# Varying a minibinder against a DarT domain-containing protein

The target is a DarT domain-containing protein from the Terrabacteria group.

Target sequence: MIHADARGGEATRVFHFTHIDNLSTIAREGLHCDSTVQGNGLLLQEVGNQDIKELRRRRRVPVPPGGVVSDYVPFYFAPRSPMMFAIHKGKVPTYQKGCDDVVYLVSTLGQLRAAGQPVLLTDRNATLAVAAFATDAGDLRIDWDLMGEPIWKNTDEYPDRREKRMAECLVHRLVEPNGIRALVTKTQAVADRVGRLVGATWPVYVRGGWYF

Starting binder: MTEEEFKKEFKEEFKLTKALFVYVYWFMTGSDSDEITEEEKKEIFDIYFKDYWEHYQKGRIKRLFNNYFRR

This is the structural model for those sequences.
């Protein structure tokens, strides 16, 4: 069954998360891929695992425009990812403050594609050797019904949720500020801080249920 | 290739991807543990090896090594 705002069509929502401290730079410079950030020092606060990031800097993208996974700005198709859970539990060695200061940047496939940068999709985390890459969602086996489910653990009905929850949308190199539709925070207090940092650049919404 | 030959490639892949697999494991179990035990590590290995081996048997992947690390 197809939901109105998902299924790999233009209205499919996509989610990137970052630390609130990075937002003013993103508002000025855009959201850059890890390859660029590493070279320029654009990121003020990293919340990702360094071993995973190193693998992404080496893992080749097997379709045009090629390069490595870290040459792309990554988005997930749902909030409450395994990576966000790891941050919540303090399992990222270099960032153990939980997810209260982590902010979602939300867009759609249509908006990202309209910017003219190549956009790729994967059927699982792009660092995995078994990940399939394509430009068209119809060429992949993404489980769109599962992306909308609030349940994050395997069930008898969905025994492979771990693989399917990590499907990605990858935008080559850069998302300009106008490629982002909205920001989402866990609490109103953080939303107020975001407003002071970036003004009216993006609408800000509070969605505690998108966090752990 | 044989299952044993594929397992040798997967052992190297597992070393590279272990952090991600452990995060997914913690996500799946809801664990509050600070570290995984050797028993848990073996369980994680076996789960992902089964998945990767099935992909190979179905022709969805051909090799784990070399095509993904040529830099």

All structures and outcomes here are computed predictions, not measurements, and real binding may differ.

## 1. Ser33 and Arg70

The first variant changes two binder loop residues, Ser33 to Ala and Arg70 to Glu. The backbone of Ser33 hydrogen-bonds to target Lys91, while Arg70 only brushes target Arg60.

Predicted binding is stronger, so this becomes the template, the design on which further substitutions are made. Both contacts persist. An acid may suit the neighborhood of Arg60 better than another positive charge, but neither substitution is tested alone.

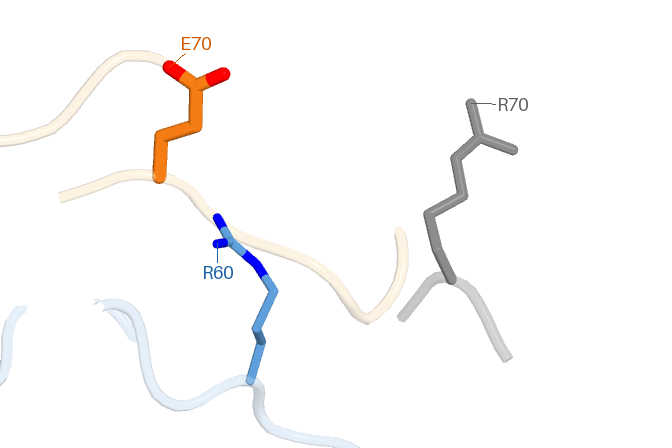
Arg70 to Glu near target Arg60, with the old binder overlaid on the new pose (old side chain gray, new orange, target blue). In every panel, a dashed line is a polar contact in that particular model; the text goes by what most predictions agree on, which may be fewer bonds.

## 2. Tyr23

Tyr23 to Ala alters the binder's first helix. The tyrosine rests against target Asn49, Ile52, Met83, Ala86 and Lys91, hydrogen-bonding to Asn49 and the Lys91 backbone.

Predicted binding weakens, and the template stays. Alanine only grazes target Pro82, Met83 and Ala86, and binder Asp32 loses its backbone bond to Lys91. The small side chain probably leaves this pocket underfilled.

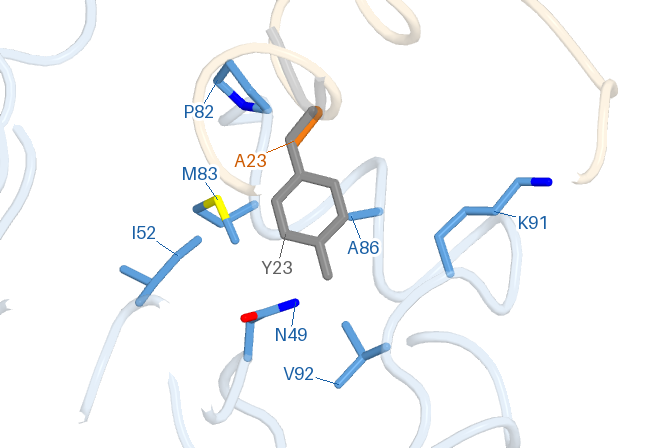
Tyr23 to Ala among target Asn49, Ile52, Met83 and Lys91.

## 3. Ile47

On the binder's second helix, Ile47 to Lys replaces a side chain lying against target Pro159.

Predicted binding is about the same, so isoleucine remains. Lysine forms a salt bridge with target Glu163 but also meets target Arg162, so attraction and repulsion may cancel.

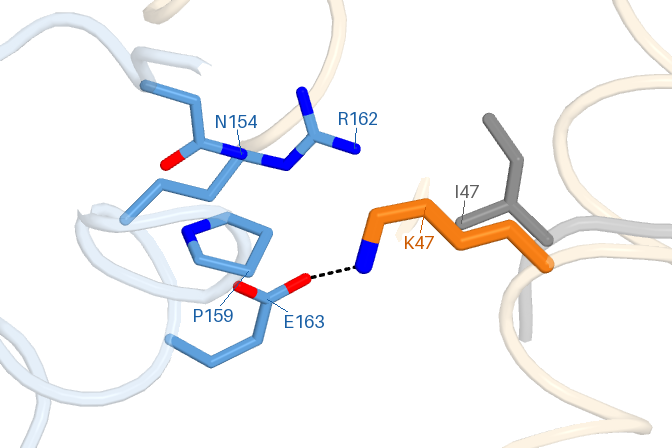
Ile47 to Lys beside target Pro159, Arg162 and Glu163.

## 4. Asn67

Asn67 to Asp changes a binder loop residue that skims target Arg58, Arg59 and Arg60.

The variant is dropped for weaker predicted binding. Aspartate keeps only a faint contact with Arg60. An acid might seem suited to these arginines, and the contacts do not explain the loss.

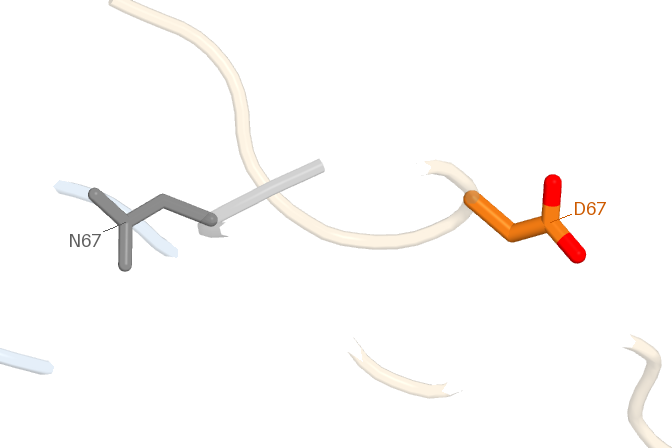
Asn67 to Asp, with the old binder overlaid on the new pose and no target residue close enough to draw.

## 5. Leu20 and Tyr52

This variant pairs Leu20 to Phe with Tyr52 to His. Binder Leu20 nestles among target Ile52, Asn125, Leu128 and Met166, while Tyr52 leans on target Val130.

Predicted binding is far weaker, and neither substitution is kept. The binder cannot be placed reliably, so its contacts are unknown. Phenylalanine may crowd the leucine's site, though histidine could also be responsible.

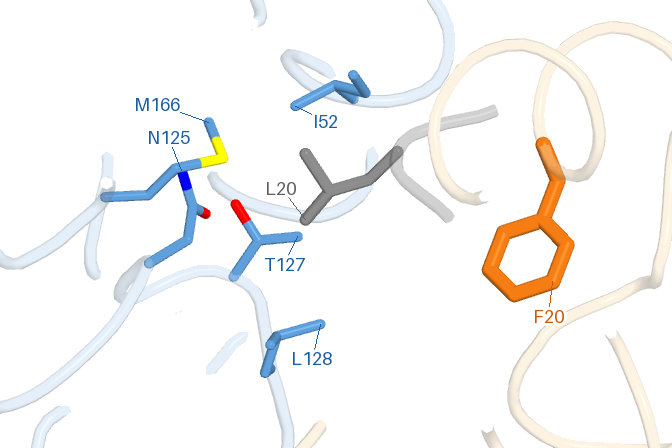
Leu20 to Phe, overlaid on the earlier pose, with target Ile52, Asn125, Leu128 and Met166.

## 6. Leu16, Tyr23, Met28 and Ile47

The binder takes Leu16 to Met, Tyr23 to Phe, Met28 to Ile and Ile47 to Tyr. On the target, Leu16 touches Leu55, Tyr23 fills its pocket, Met28 meets Trp152 and Arg162, and Ile47 meets Pro159.

Much weaker predicted binding rules out the set. Phe23 retains hydrophobic contacts but lacks tyrosine's hydrogen bonds, and Met16 hardly reaches Leu55. These losses may outweigh new bonds from Tyr47 to target Glu163 and the Pro159 backbone.

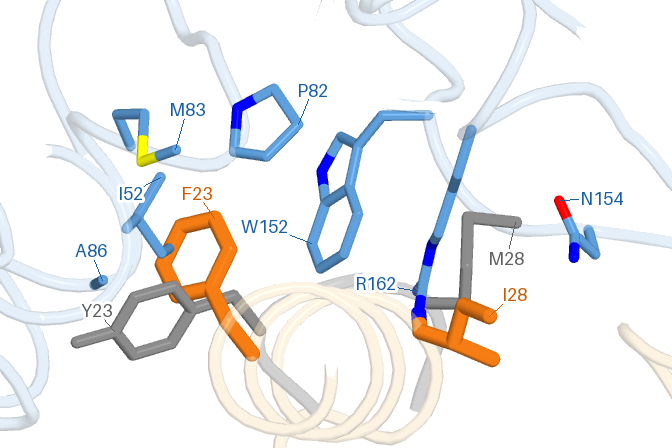
Tyr23 to Phe and Met28 to Ile, with target Ile52, Met83, Asn154 and Arg162.

## 7. Asp51

Asp51 to Gln replaces a second-helix acid that forms a salt bridge with target Arg124 and sits near the negatively charged target Asp160.

Binding is predicted to be weaker, so aspartate stays. Glutamine rests against Asp160 without the salt bridge, suggesting that the attraction is worth more than relief from repulsion.

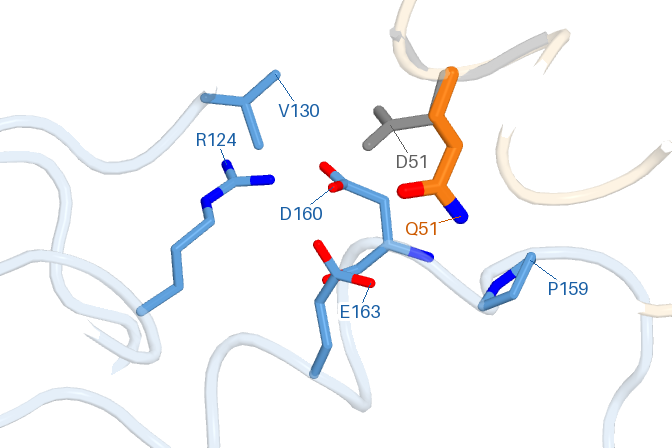
Asp51 to Gln near target Arg124 and Asp160.

## 8. Tyr23

Tyr23 to Trp changes the binder ring that hydrogen-bonds to target Asn49 and Lys91.

Predicted binding weakens sharply, leaving the template unchanged. Tryptophan still contacts target Asn49, Ile52, Met83 and Ala86, but the hydrogen bonds are gone. Since alanine costs less, the extra bulk probably fits poorly too.

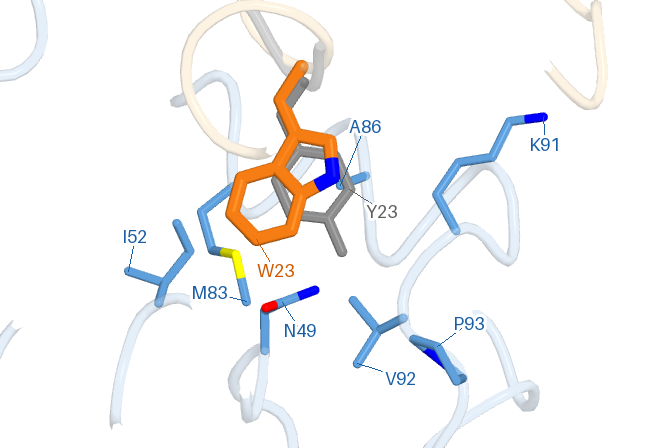
Tyr23 to Trp among target Asn49, Ile52, Met83 and Lys91.

## 9. Leu16, Phe27, Met28 and Asn67

Here the binder receives Leu16 to Tyr, Phe27 to Met, Met28 to Phe and Asn67 to Leu. On the target, Leu16 meets Leu55; Phe27 meets Pro82, Phe85 and Phe212; Met28 meets Trp152 and Arg162; and Asn67 skims Arg58 through Arg60.

The combination is discarded, with far weaker predicted binding. Yet Met27 adds target Ser81 and Trp152, and Leu67 settles against target Arg59 and Ala129. Tyr16 keeps Leu55, while Phe28 keeps only Arg162. The contacts offer no clear cause.

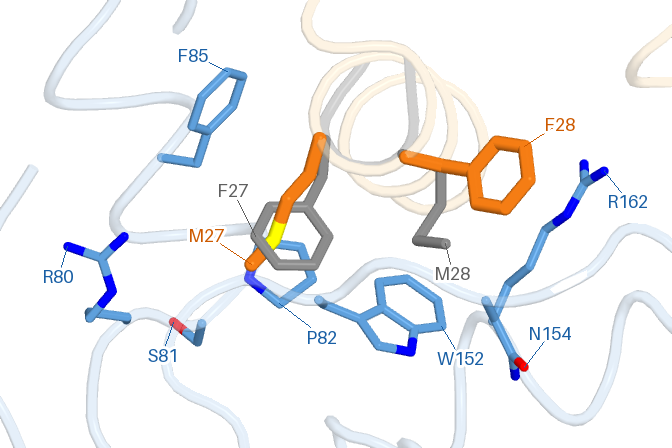
Phe27 to Met and Met28 to Phe, with target Pro82, Phe85, Trp152 and Arg162.

## 10. Leu16 and Ile61

Leu16 to Phe and Ile61 to Leu alter binder residues touching target Leu55 and Val130, respectively.

Predicted binding is much weaker, and the template holds. Leu61 adds target Ala129, but Phe16 only grazes target Leu55 and Arg58, and binder Ala19 loses target Ile52. Every variant replacing Leu16 has fared badly, hinting that its shape matters, although each carries other substitutions.

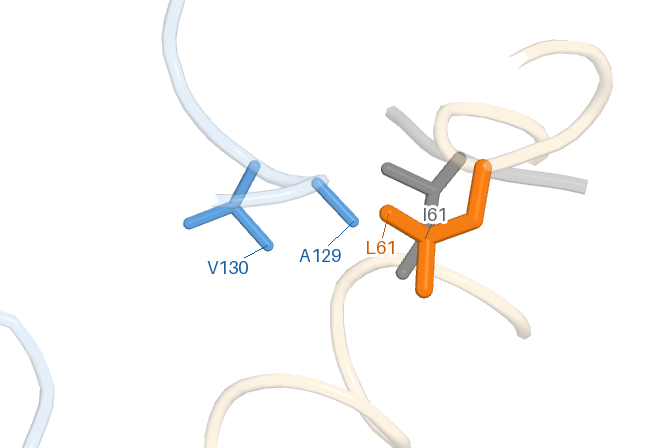
Ile61 to Leu beside target Ala129 and Val130.

## 11. Thr17, Ala19, Phe27 and Phe69

This variant combines Thr17 to Met, Ala19 to Thr, Phe27 to Ala and Phe69 to Tyr. On the target, Thr17 touches Leu55, Ala19 touches Ile52, Phe27 lies against Pro82, Phe85 and Phe212, and Phe69 brushes Arg60.

Stronger predicted binding makes this the new template. Met17 extends to target Thr127 and Leu128, Thr19 keeps Ile52, and Ala27 trades Phe212 for target Trp152. Tyr69 bonds backbone to backbone with target Arg58 and contacts Arg60, Gly67 and Val68. Binder Tyr52 also gains a bond to the backbone of target Ala129. Broader packing may explain the gain, but no single substitution can be credited.

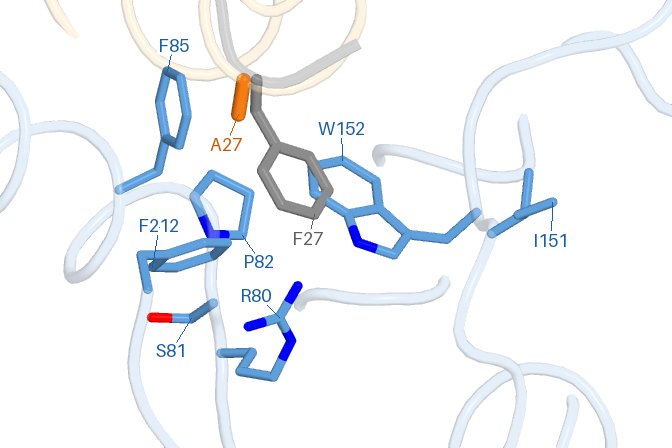
Phe27 to Ala near target Pro82, Phe85, Trp152 and Phe212.

## 12. Tyr52 and His55

Tyr52 to Val and His55 to Leu replace second-helix rings resting on target Val130. Tyr52 also contacts target Ala129 and bonds to its backbone.

Predicted binding becomes far weaker, so both rings stay. The replacements still touch Val130, but Val52 loses Ala129, and binder Met17 and Tyr68 lose target Leu55. The rings may help seat the wider interface.

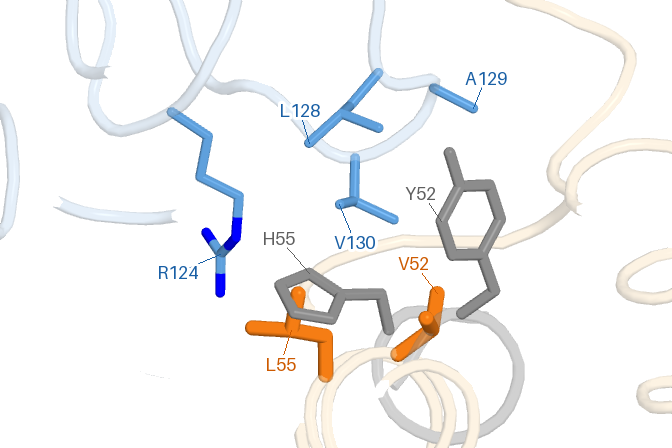
Tyr52 to Val and His55 to Leu beside target Ala129 and Val130.

## 13. Met28

Met28 to Tyr changes a first-helix residue that now touches target Lys153 and Asn154.

With predicted binding essentially unchanged, methionine remains. Tyrosine hydrogen-bonds to Asn154 and exchanges Lys153 for target Arg162, apparently an even trade.

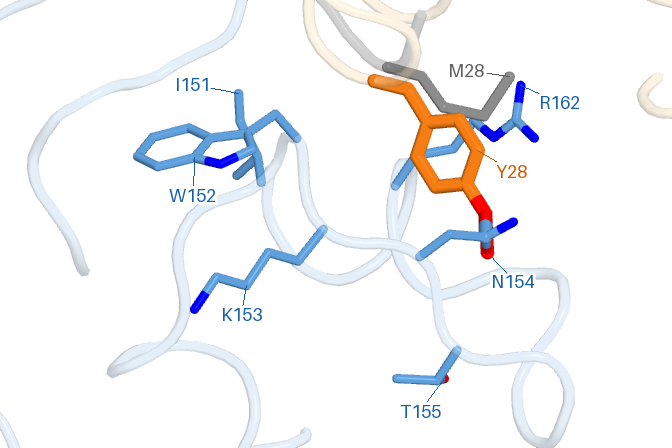
Met28 to Tyr near target Lys153, Asn154 and Arg162.

## 14. Tyr23, Ala27, Asp51 and Ile61

The binder substitutions are Tyr23 to Lys, Ala27 to Tyr, Asp51 to Ala and Ile61 to Val. On the target, Tyr23 occupies its pocket, Ala27 meets Pro82, Phe85 and Trp152, Asp51 pairs with Arg124, and Ile61 touches Val130.

Binding is predicted to be far weaker, and nothing carries forward. No dependable arrangement of the complex emerges. Losing Tyr23 and Asp51 plausibly contributes, since replacing either alone is costly.

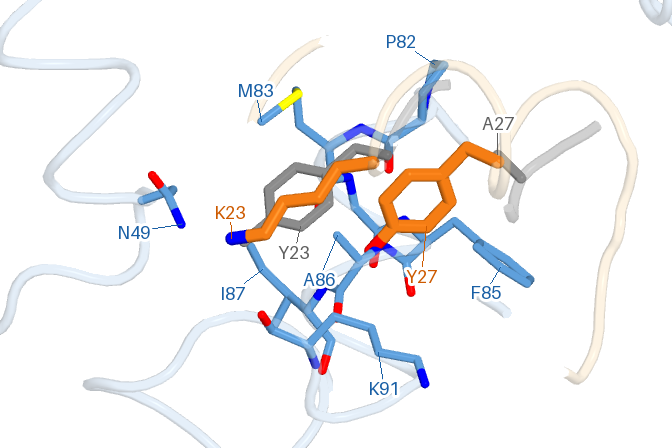
Tyr23 to Lys and Ala27 to Tyr, overlaid on the earlier pose, with target Asn49, Pro82, Phe85 and Lys91.

## 15. Tyr23

Tyr23 to Asp puts an acid in place of the binder ring lying against target Ile52, Met83 and Ala86.

The result is much weaker predicted binding, and tyrosine stays. The binder's placement is too uncertain to read contacts from. A short, charged side chain probably pays heavily for shedding water in this partly hydrophobic pocket.

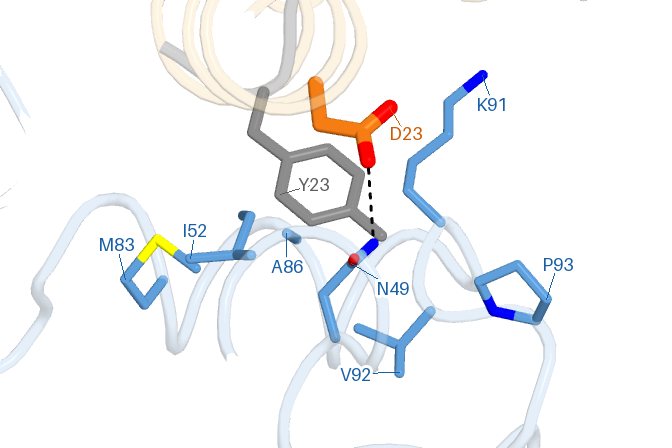
Tyr23 to Asp with target Asn49, Ile52, Met83 and Ala86.

## 16. Tyr48

Tyr48 to His changes a second-helix residue that contacts and hydrogen-bonds to target Glu163.

Predicted binding holds roughly steady, and the template keeps tyrosine. Histidine preserves both interactions, which may explain the tie despite shifting contacts elsewhere.

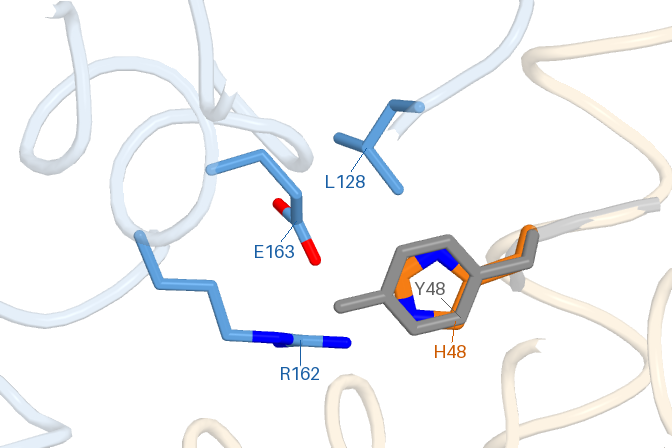
Tyr48 to His near target Leu128, Arg162 and Glu163.

## 17. Glu13

Glu13 to Tyr replaces a first-helix acid that forms a salt bridge with target Arg59.

Predicted binding strengthens, and the substitution joins the template. Tyr13 rests on target Ala129 and hydrogen-bonds to its backbone. Binder Asn67 and Tyr68 gain bonds to the target backbone at Ala129 and Thr127, respectively, while binder Tyr52 lets go of Ala129. This rearranged grip on the target loop seems to outweigh the lost salt bridge.

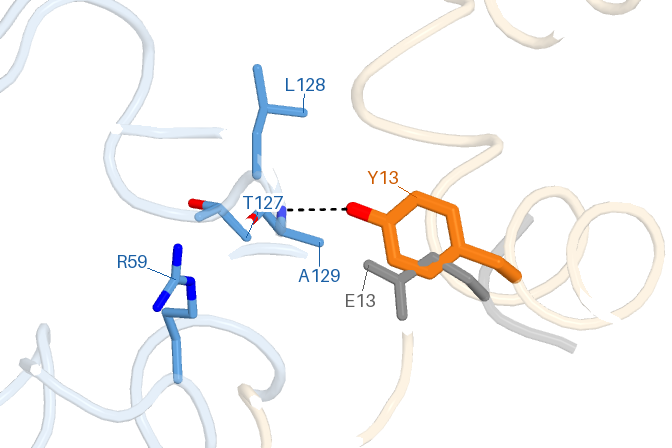
Glu13 to Tyr with target Arg59, Thr127, Leu128 and Ala129.

## The resulting design

Variant 17 is the best overall, with far stronger predicted binding than the start. It carries Glu13 to Tyr plus the substitutions from variants 1 and 11.

Final binder: MTEEEFKKEFKEYFKLMKTLFVYVYWAMTGSDADEITEEEKKEIFDIYFKDYWEHYQKGRIKRLFNNYYER

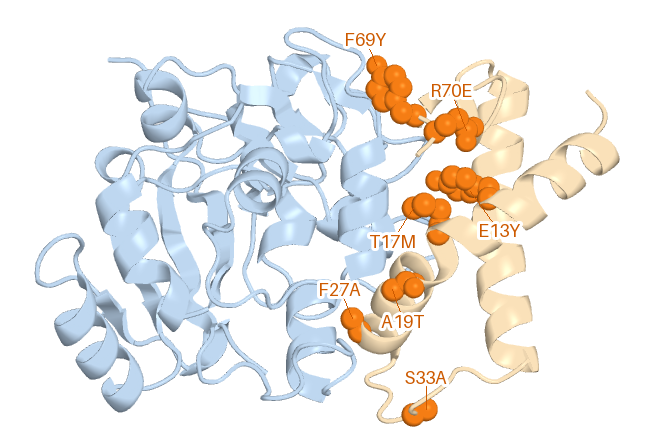
The final complex, with the target pale blue, the binder pale orange and side chains that differ from the start as orange spheres.

## What this target wants

The predictions most clearly favor tyrosine at binder position 23, with its ring against target Ile52, Met83 and Ala86 and hydrogen bonds to Asn49 and the Lys91 backbone. They also favor aspartate at position 51, opposite target Arg124, and tyrosine at position 13, against target Ala129.

Around these, the favored design sets hydrophobic Leu16, Met17 and Leu20 against target Ile52, Leu55 and Leu128, and covers target Val130 with Tyr52, His55 and Ile61. Those binder positions are only changed in combinations, so their individual needs are less certain. Binder Asp32 and Asp34, never varied, pair with target Lys89 and Lys91, while binder residues 67 to 69 hydrogen-bond to the target backbone.

There is room for tyrosine at binder position 28, lysine at 47 and histidine at 48, and position 27 can be as small as alanine. The predictions argue against replacing Tyr23, neutralizing Asp51, placing aspartate at 67, or swapping the rings at both 52 and 55 for aliphatic side chains. They also suggest caution with aromatic residues at 16 and 20.